Fitting a nanobody to a helical patch on 4a-hydroxytetrahydrobiopterin dehydratase

The surface this nanobody covers on 4a-hydroxytetrahydrobiopterin dehydratase, an enzyme from Bacteroidota, is mostly helical, with leucine, alanine and methionine lying among charged side chains. Every structure and binding effect described here is computed rather than measured.

Target sequence: MYWNKEEEKISKEFTFKNFKEALNFVNQVGELAEAMNHHPDILLHDYKKVTISLTSHDKGHVTDRDHQLASKIDALV

Starting nanobody: QVQLQESGGGLVQPGGSLRLSCAASGSIASMNLLGWYRQPPGKQREWVATILSSGITLYADSVKGRFAISRDNAKNTVYLQMNDLKPEDTAVYYCNAESEDLDSWGQGTQVTVSS

This is the structural model for those sequences.
């Protein structure tokens, strides 16, 4: 599963077995984001799906830091 | 500023093991993100493993189940235990400590896996 690429962001949707596991993933992404001081948009929806969107707001486009965080988020699952 | 120095690289046969060490010049207890990267011959540097201050460890798919990252805050040292080494693991391995305002890299240690 690859991250969807757009001019201003990359995004990926993750699907889990249930709400609890989706919420656990959200918390893990949050910890990683705090450690990197680089924060994605996180949308938990449809009770077991999480959409992660990454961009560098100070730059207005996707940077190497977005790709670095995306790779580490992928490693959480 | 933290200075990082890797050691433990060398020549090893396929299937072998090595343990890399990364000594820091200062305390690593407060560093949020410690990790290992590698640069294979003729390729770009790639992420290998990360350990968070919380103790969470993350690994690139290519090394999951074979490599283990750890830290010893008392010795200000980060380790990478590399088992079941393959020719594809041949690279210069770099230790990294990162935060918003800091991005410190070691000088690298060569790991060569060849029969």
């Amino acid at each position: 599963m690859y991250w969807n690429k757009e001019e201003e962001k990359i995004s990926k949707e993750f699907t889990f077995k249930n709400f609890k596991e989706a919420l656990n993933f959200v918390n893990q992404v949050g910890e990683l984001a705090e450690a990197m001081n680089h924060h994605p948009d996180i949308l938990l929806h449809d009770y077991k799906k999480v959409t992660i969107s990454l961009t560098s707001h100070d730059k207005g486009h996707v940077t190497d830091r977005d790709h670095q965080l995306a790779s580490k988020i992928d490693a959480l699952v | 500023q933290v200075q990082l120095q890797e050691s433990g690289g060398g020549l090893v046969q396929p299937g072998g093991s090595l343990r890399l060490s990364c000594a820091a010049s200062g305390s690593i207890a407060s560093m949020n993100l410690l990790g290992w990267y590698r640069q294979p011959p003729g390729k770009q540097r790639e992420w290998v493993a990360t350990i968070l201050s919380s103790g969470i460890t993350l690994y690139a798919d290519s090394v999951k189940g074979r490599f283990a990252i750890s830290r010893d805050n008392a010795k200000n040292t980060v380790y990478l235990q590399m088992n079941d080494l393959k020719p594809e693991d041949t690279a210069v391995y770099y230790c990294n400590a990162e935060s918003e305002d800091l991005d410190s890299w070691g000088q690298g240690t060569q790991v060569t896996v060849s029969s």

Numbering runs sequentially along each chain, with no antibody scheme. The binder's CDR1 lies against the target's A35 and M36, CDR2 covers E31, L32, A75 and L76, and CDR3 reaches N37 and R65. Two framework residues join in: the binder's Y37 hydrogen-bonds to the target's K72, and W47 rests on the target's K72 and A75.

The first candidate is N32G/L33Y/S54F. The binder's N32 touches the target's A35, L33 touches A35 and M36, and S54 hydrogen-bonds to E31. This variant will presumably bind far more weakly than the starting design. It has no reliable pose, though phenylalanine certainly cannot supply serine's hydrogen bond.

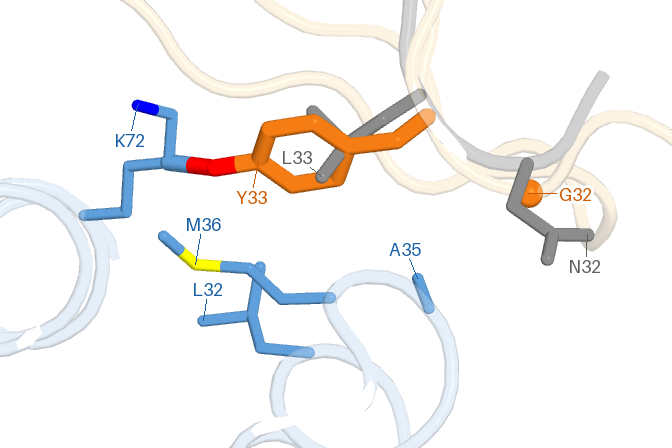
L33Y and N32G by the target's L32, A35, M36 and K72, with old side chains gray, new ones orange and target residues blue. Here and below, any dashes link polar atoms that lie close in one sampled model; the text follows the consensus of the predictions, so the two can differ.

L52I/L58F/Y59F changes CDR2, where L52 contacts the target's E31 and L32, L58 sits on L32, A75 and L76, and Y59 grazes A75. The model estimates that it diminishes binding. I52 adds the target's A35, F58 trades A75 for K72, and F59 still grazes A75, which the binder's K64 now touches and hydrogen-bonds through the backbone. These contacts don't explain the decline.

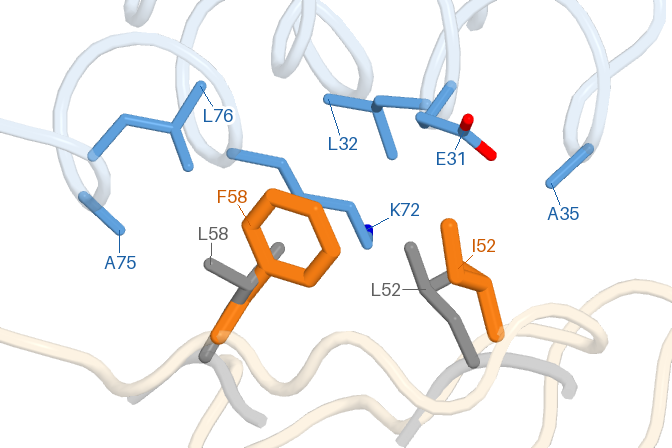
L58F and L52I by the target's E31, L32, A35, K72, A75 and L76.

L33S/S54E/L58F replaces both leucines that touch the target's A35/M36 and L32/A75/L76 patches, plus the serine bonded to its E31. When it is modeled, the complex is greatly destabilized. No trustworthy pose emerges, but a glutamate facing the target's E31 could bring like charges together.

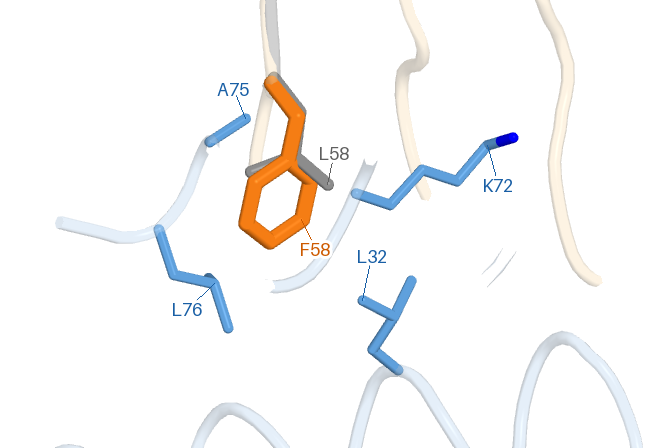
L58F, laid onto the earlier pose, by the target's L32, K72, A75 and L76.

L33F/L58V/E100N alters the same leucines and CDR3's E100, which rests against the target's N37. Its affinity is estimated to be far below that of the best design so far, still the original. The placement is uncertain, though valine may be too short to span the target's L32, A75 and L76.

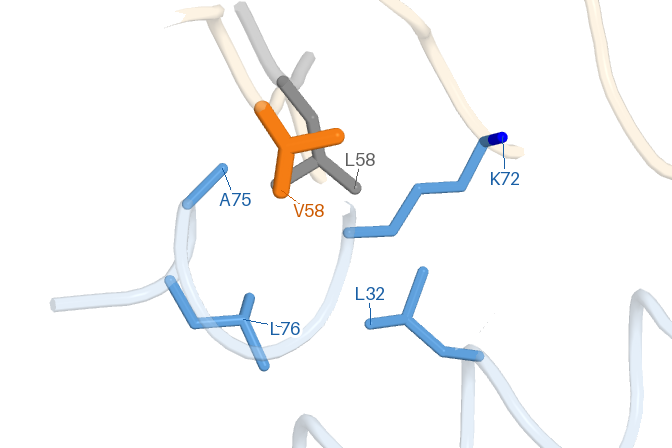
L58V by the target's L32, K72, A75 and L76.

In N32S/I56F/Y59H, the outgoing N32 touches the target's A35, while I56 and Y59 only brush its E31 and A75. The target is predicted to find this an essentially unchanged partner. S32 adds a hydrogen bond to the backbone of the target's A35, F56 meets Q28 and L76, and H59 still brushes A75, whose backbone bonds to the binder's K64. Extra contacts need not add up to a gain, and the original stays.

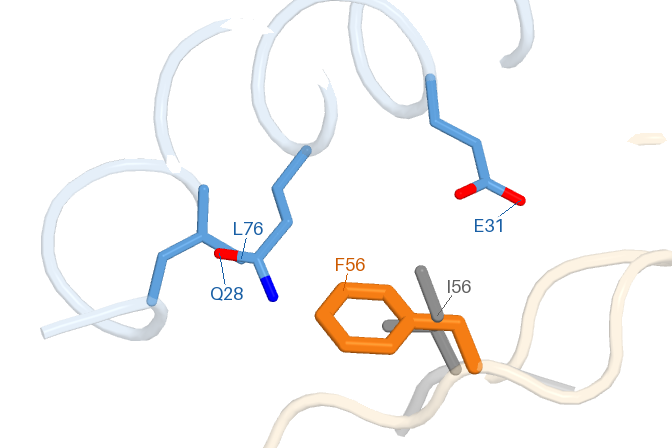
I56F by the target's Q28, E31 and L76.

L52N/S54Q swaps the two residues addressing the target's E31, the leucine also touching L32. In the prediction, it badly underperforms the best design so far. Its pose is unresolved, but a polar amide would plausibly make poor cover for the target's L32.

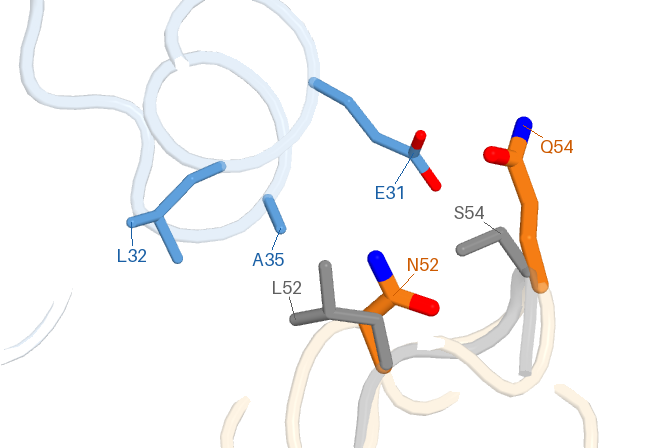
L52N and S54Q, laid onto the earlier pose, by the target's E31, L32 and A35.

L52Y/S54T revisits that pair at the target's E31 and L32, with a ring and a branched alcohol. It will presumably bind much more weakly. The model cannot place it with confidence. Threonine retains a hydroxyl, so keeping that group is apparently not enough in this combination.

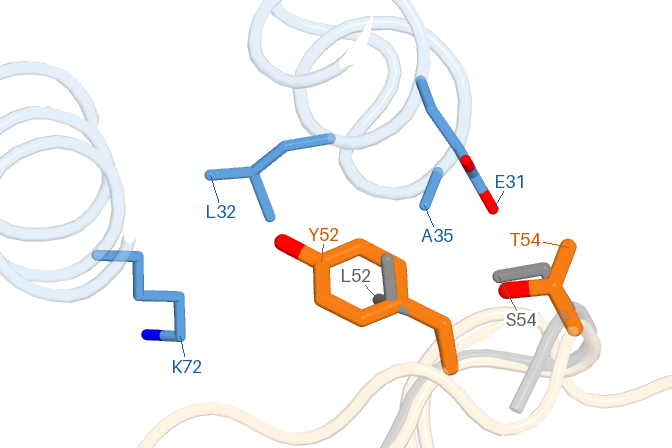
L52Y and S54T, laid onto the earlier pose, by the target's E31, L32, A35 and K72.

L33S/S54G shrinks the leucine on the target's A35 and M36 and the serine bonded to its E31. The model estimates that this reduces binding. There is no dependable pose, though giving up nonpolar surface and a hydroxyl together is a reasonable suspect.

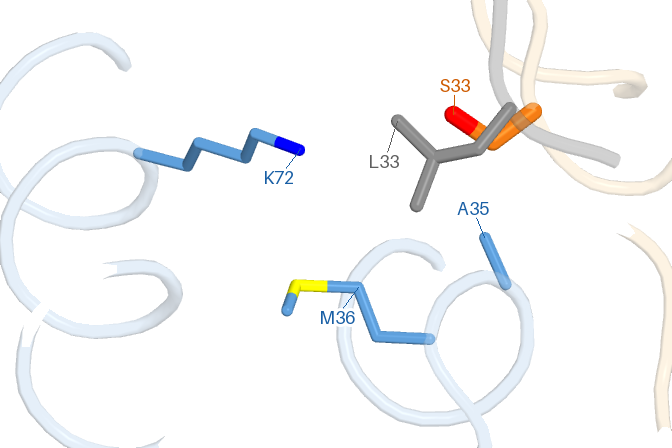
L33S by the target's A35, M36 and K72.

T50Y/E100S changes a CDR2 threonine that skims the target's K72 and the glutamate against its N37. The modeled complex is severely destabilized and has no settled arrangement. Tyrosine may be too bulky beside the target's K72, but the two substitutions cannot be separated.

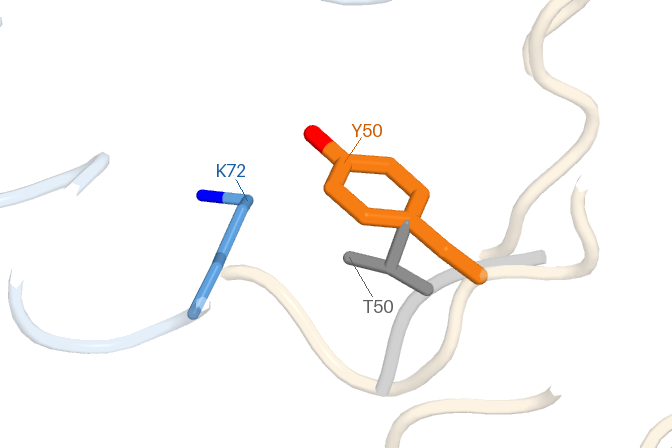
T50Y by the target's K72.

L33I/S54H reshapes the leucine on the target's A35 and M36 and replaces the serine at its E31. Affinity is estimated to be much lower than for the best design so far. With the pose in doubt, one possibility is that histidine, although able to donate a hydrogen bond, does not fit where serine does.

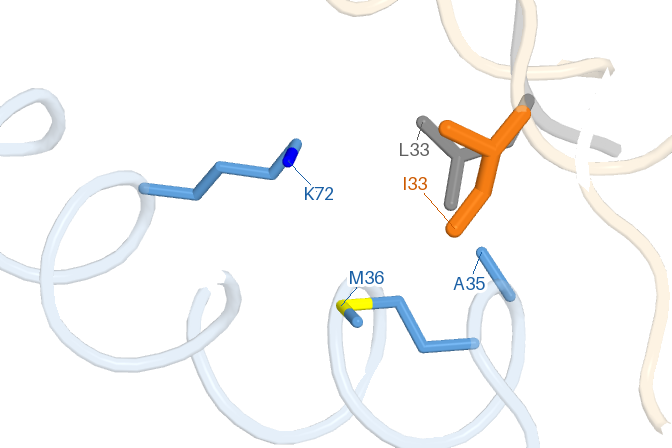
L33I by the target's A35, M36 and K72.

S54H/L58Y puts rings in place of the serine bonded to the target's E31 and the leucine on its L32, A75 and L76. The target is expected to find this a far looser partner. No convincing pose appears, and either ring could be crowding the CDR2 face.

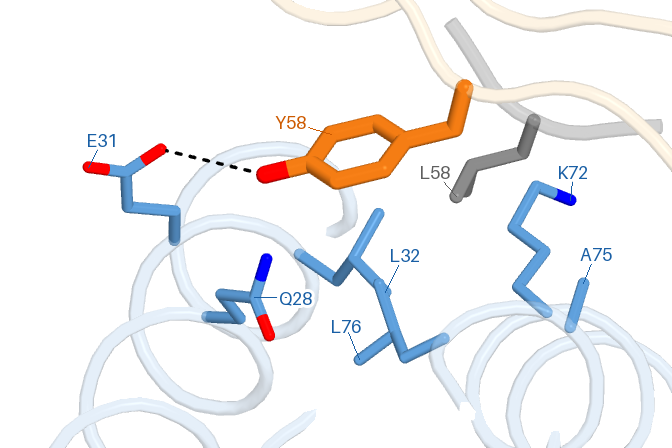
L58Y by the target's Q28, E31, L32, K72, A75 and L76.

L52F/S54T returns to the pair facing the target's E31 and L32. Its computed binding falls well short of the best design so far, again without a reliable pose. The resemblance to L52Y/S54T suggests that tyrosine's hydroxyl is not the sole problem there, leaving the ring, the threonine or both.

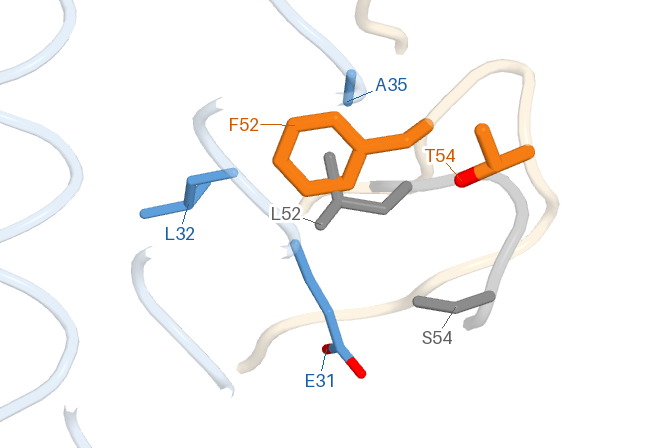
L52F and S54T by the target's E31, L32 and A35.

L33I/L58S/E100T changes side chains touching the target's A35 and M36, its L32, A75 and L76, and its N37, respectively. It will presumably bind far more weakly. Its position on the target is unclear, but serine would probably leave the nonpolar patch under the binder's L58 poorly covered.

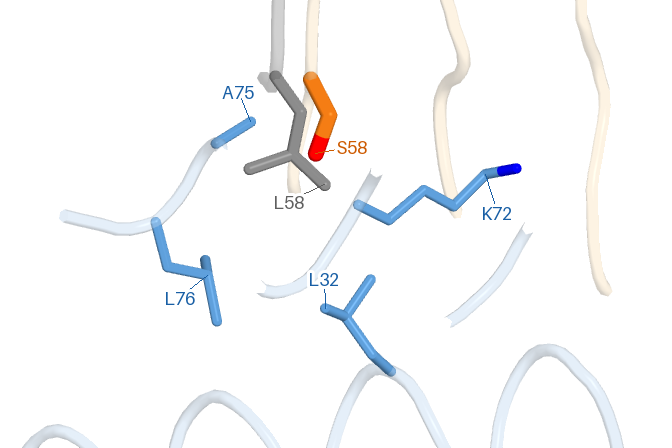
L58S by the target's L32, K72, A75 and L76.

I56L/E98F replaces the isoleucine grazing the target's E31 and the CDR3 glutamate that forms a salt bridge with its R65. The model estimates that this boosts binding, and both substitutions are carried forward. L56 lightly touches the target's Q28, E31 and L76, F98 lies against M36, and the binder's D101 gains a hydrogen bond to the target's N37. Covering methionine with a ring may be worth more than a salt bridge that competes with water, although neither substitution is tested alone.

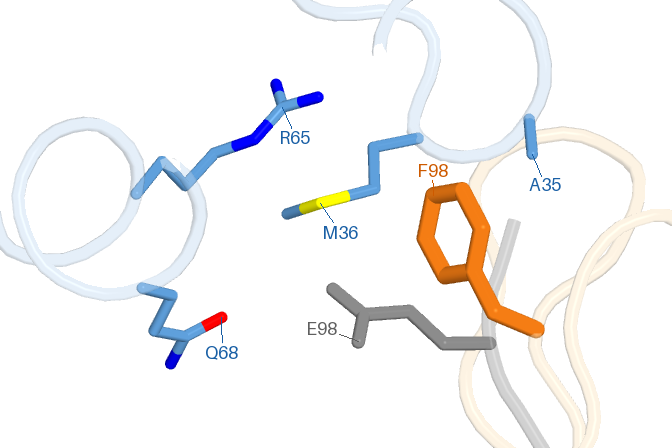
E98F by the target's A35, M36, R65 and Q68.

On this new background, L52P/F98Y changes the leucine on the target's E31 and L32 and the phenylalanine on its M36. When it is modeled, the complex is destabilized, so I56L/E98F stays. Y98 contacts the target's M36 and K72 and hydrogen-bonds to Q68, but P52 only skims E31 and A35. The binder shifts: its L33 and W47 find new contacts, while Y37 and W47 lose the target's K72 and L58 loses L32. Those losses may outweigh the new bond.

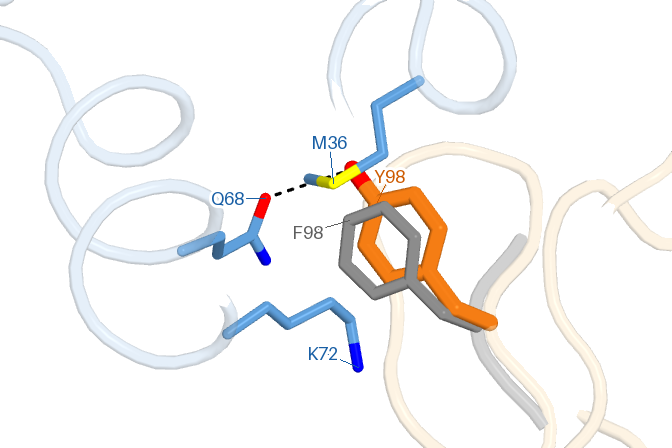
F98Y by the target's M36, Q68 and K72, with the old binder laid onto the new pose.

N32S/T50S/L52I, also built on I56L/E98F, alters residues that touch the target's A35, skim its K72, and contact its E31 and L32, respectively. Its affinity is estimated to be higher than that of the best design so far, and all three are kept. S32 hydrogen-bonds to the backbone of the target's A35, I52 adds A35 to its contacts, and S50 still skims K72. The binder's L56 settles on the target's L76 and L58 reaches K72, while L33 leaves A35 and M36. N32S and L52I each appear earlier in candidates without a gain, so the benefit may depend on T50S or the surrounding residues.

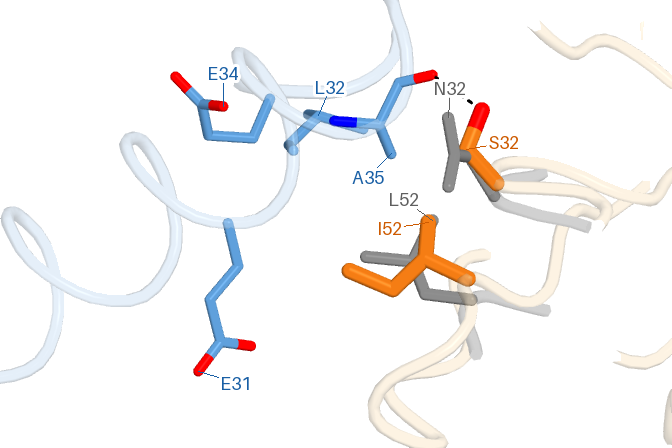
L52I and N32S by the target's E31, L32, E34 and A35.

The best design overall is therefore N32S/T50S/L52I/I56L/E98F. It is predicted to bind far better than the start, with moderate confidence in the interface.

Final sequence: QVQLQESGGGLVQPGGSLRLSCAASGSIASMSLLGWYRQPPGKQREWVASIISSGLTLYADSVKGRFAISRDNAKNTVYLQMNDLKPEDTAVYYCNAFSEDLDSWGQGTQVTVSS

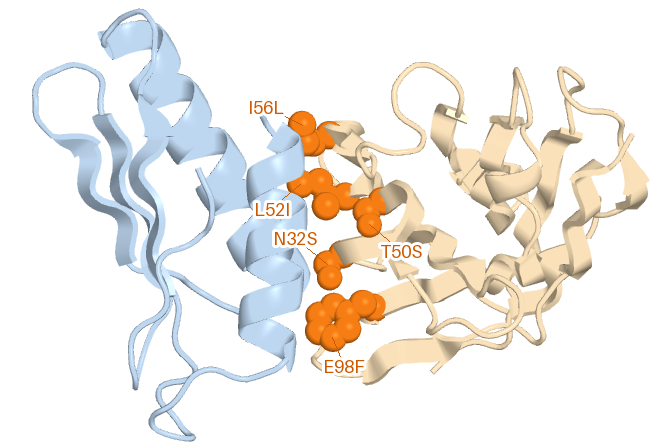
The final complex, with the target pale blue, the binder pale orange and side chains that differ from the start as orange spheres.

The predictions favor aliphatic side chains over the target's L32, A35, A75 and L76, supplied by the binder's I52, L56 and L58, and phenylalanine at binder position 98 against the target's M36, even without the salt bridge to R65. Around these, they favor small serines at binder positions 32 and 54, bonding to the target's A35 backbone and E31. The binder's Y37 and W47 hold the target's K72, while its K64 and D101 bond to the target's A75 backbone and N37.

They disfavor rings or polar residues at binder positions 52 and 58, proline at 52 and tyrosine at 50. Every candidate replacing the binder's L33, S54 or E100 is also predicted to bind worse. Since substitutions always come in groups, these are cautions about combinations more than verdicts on single residues.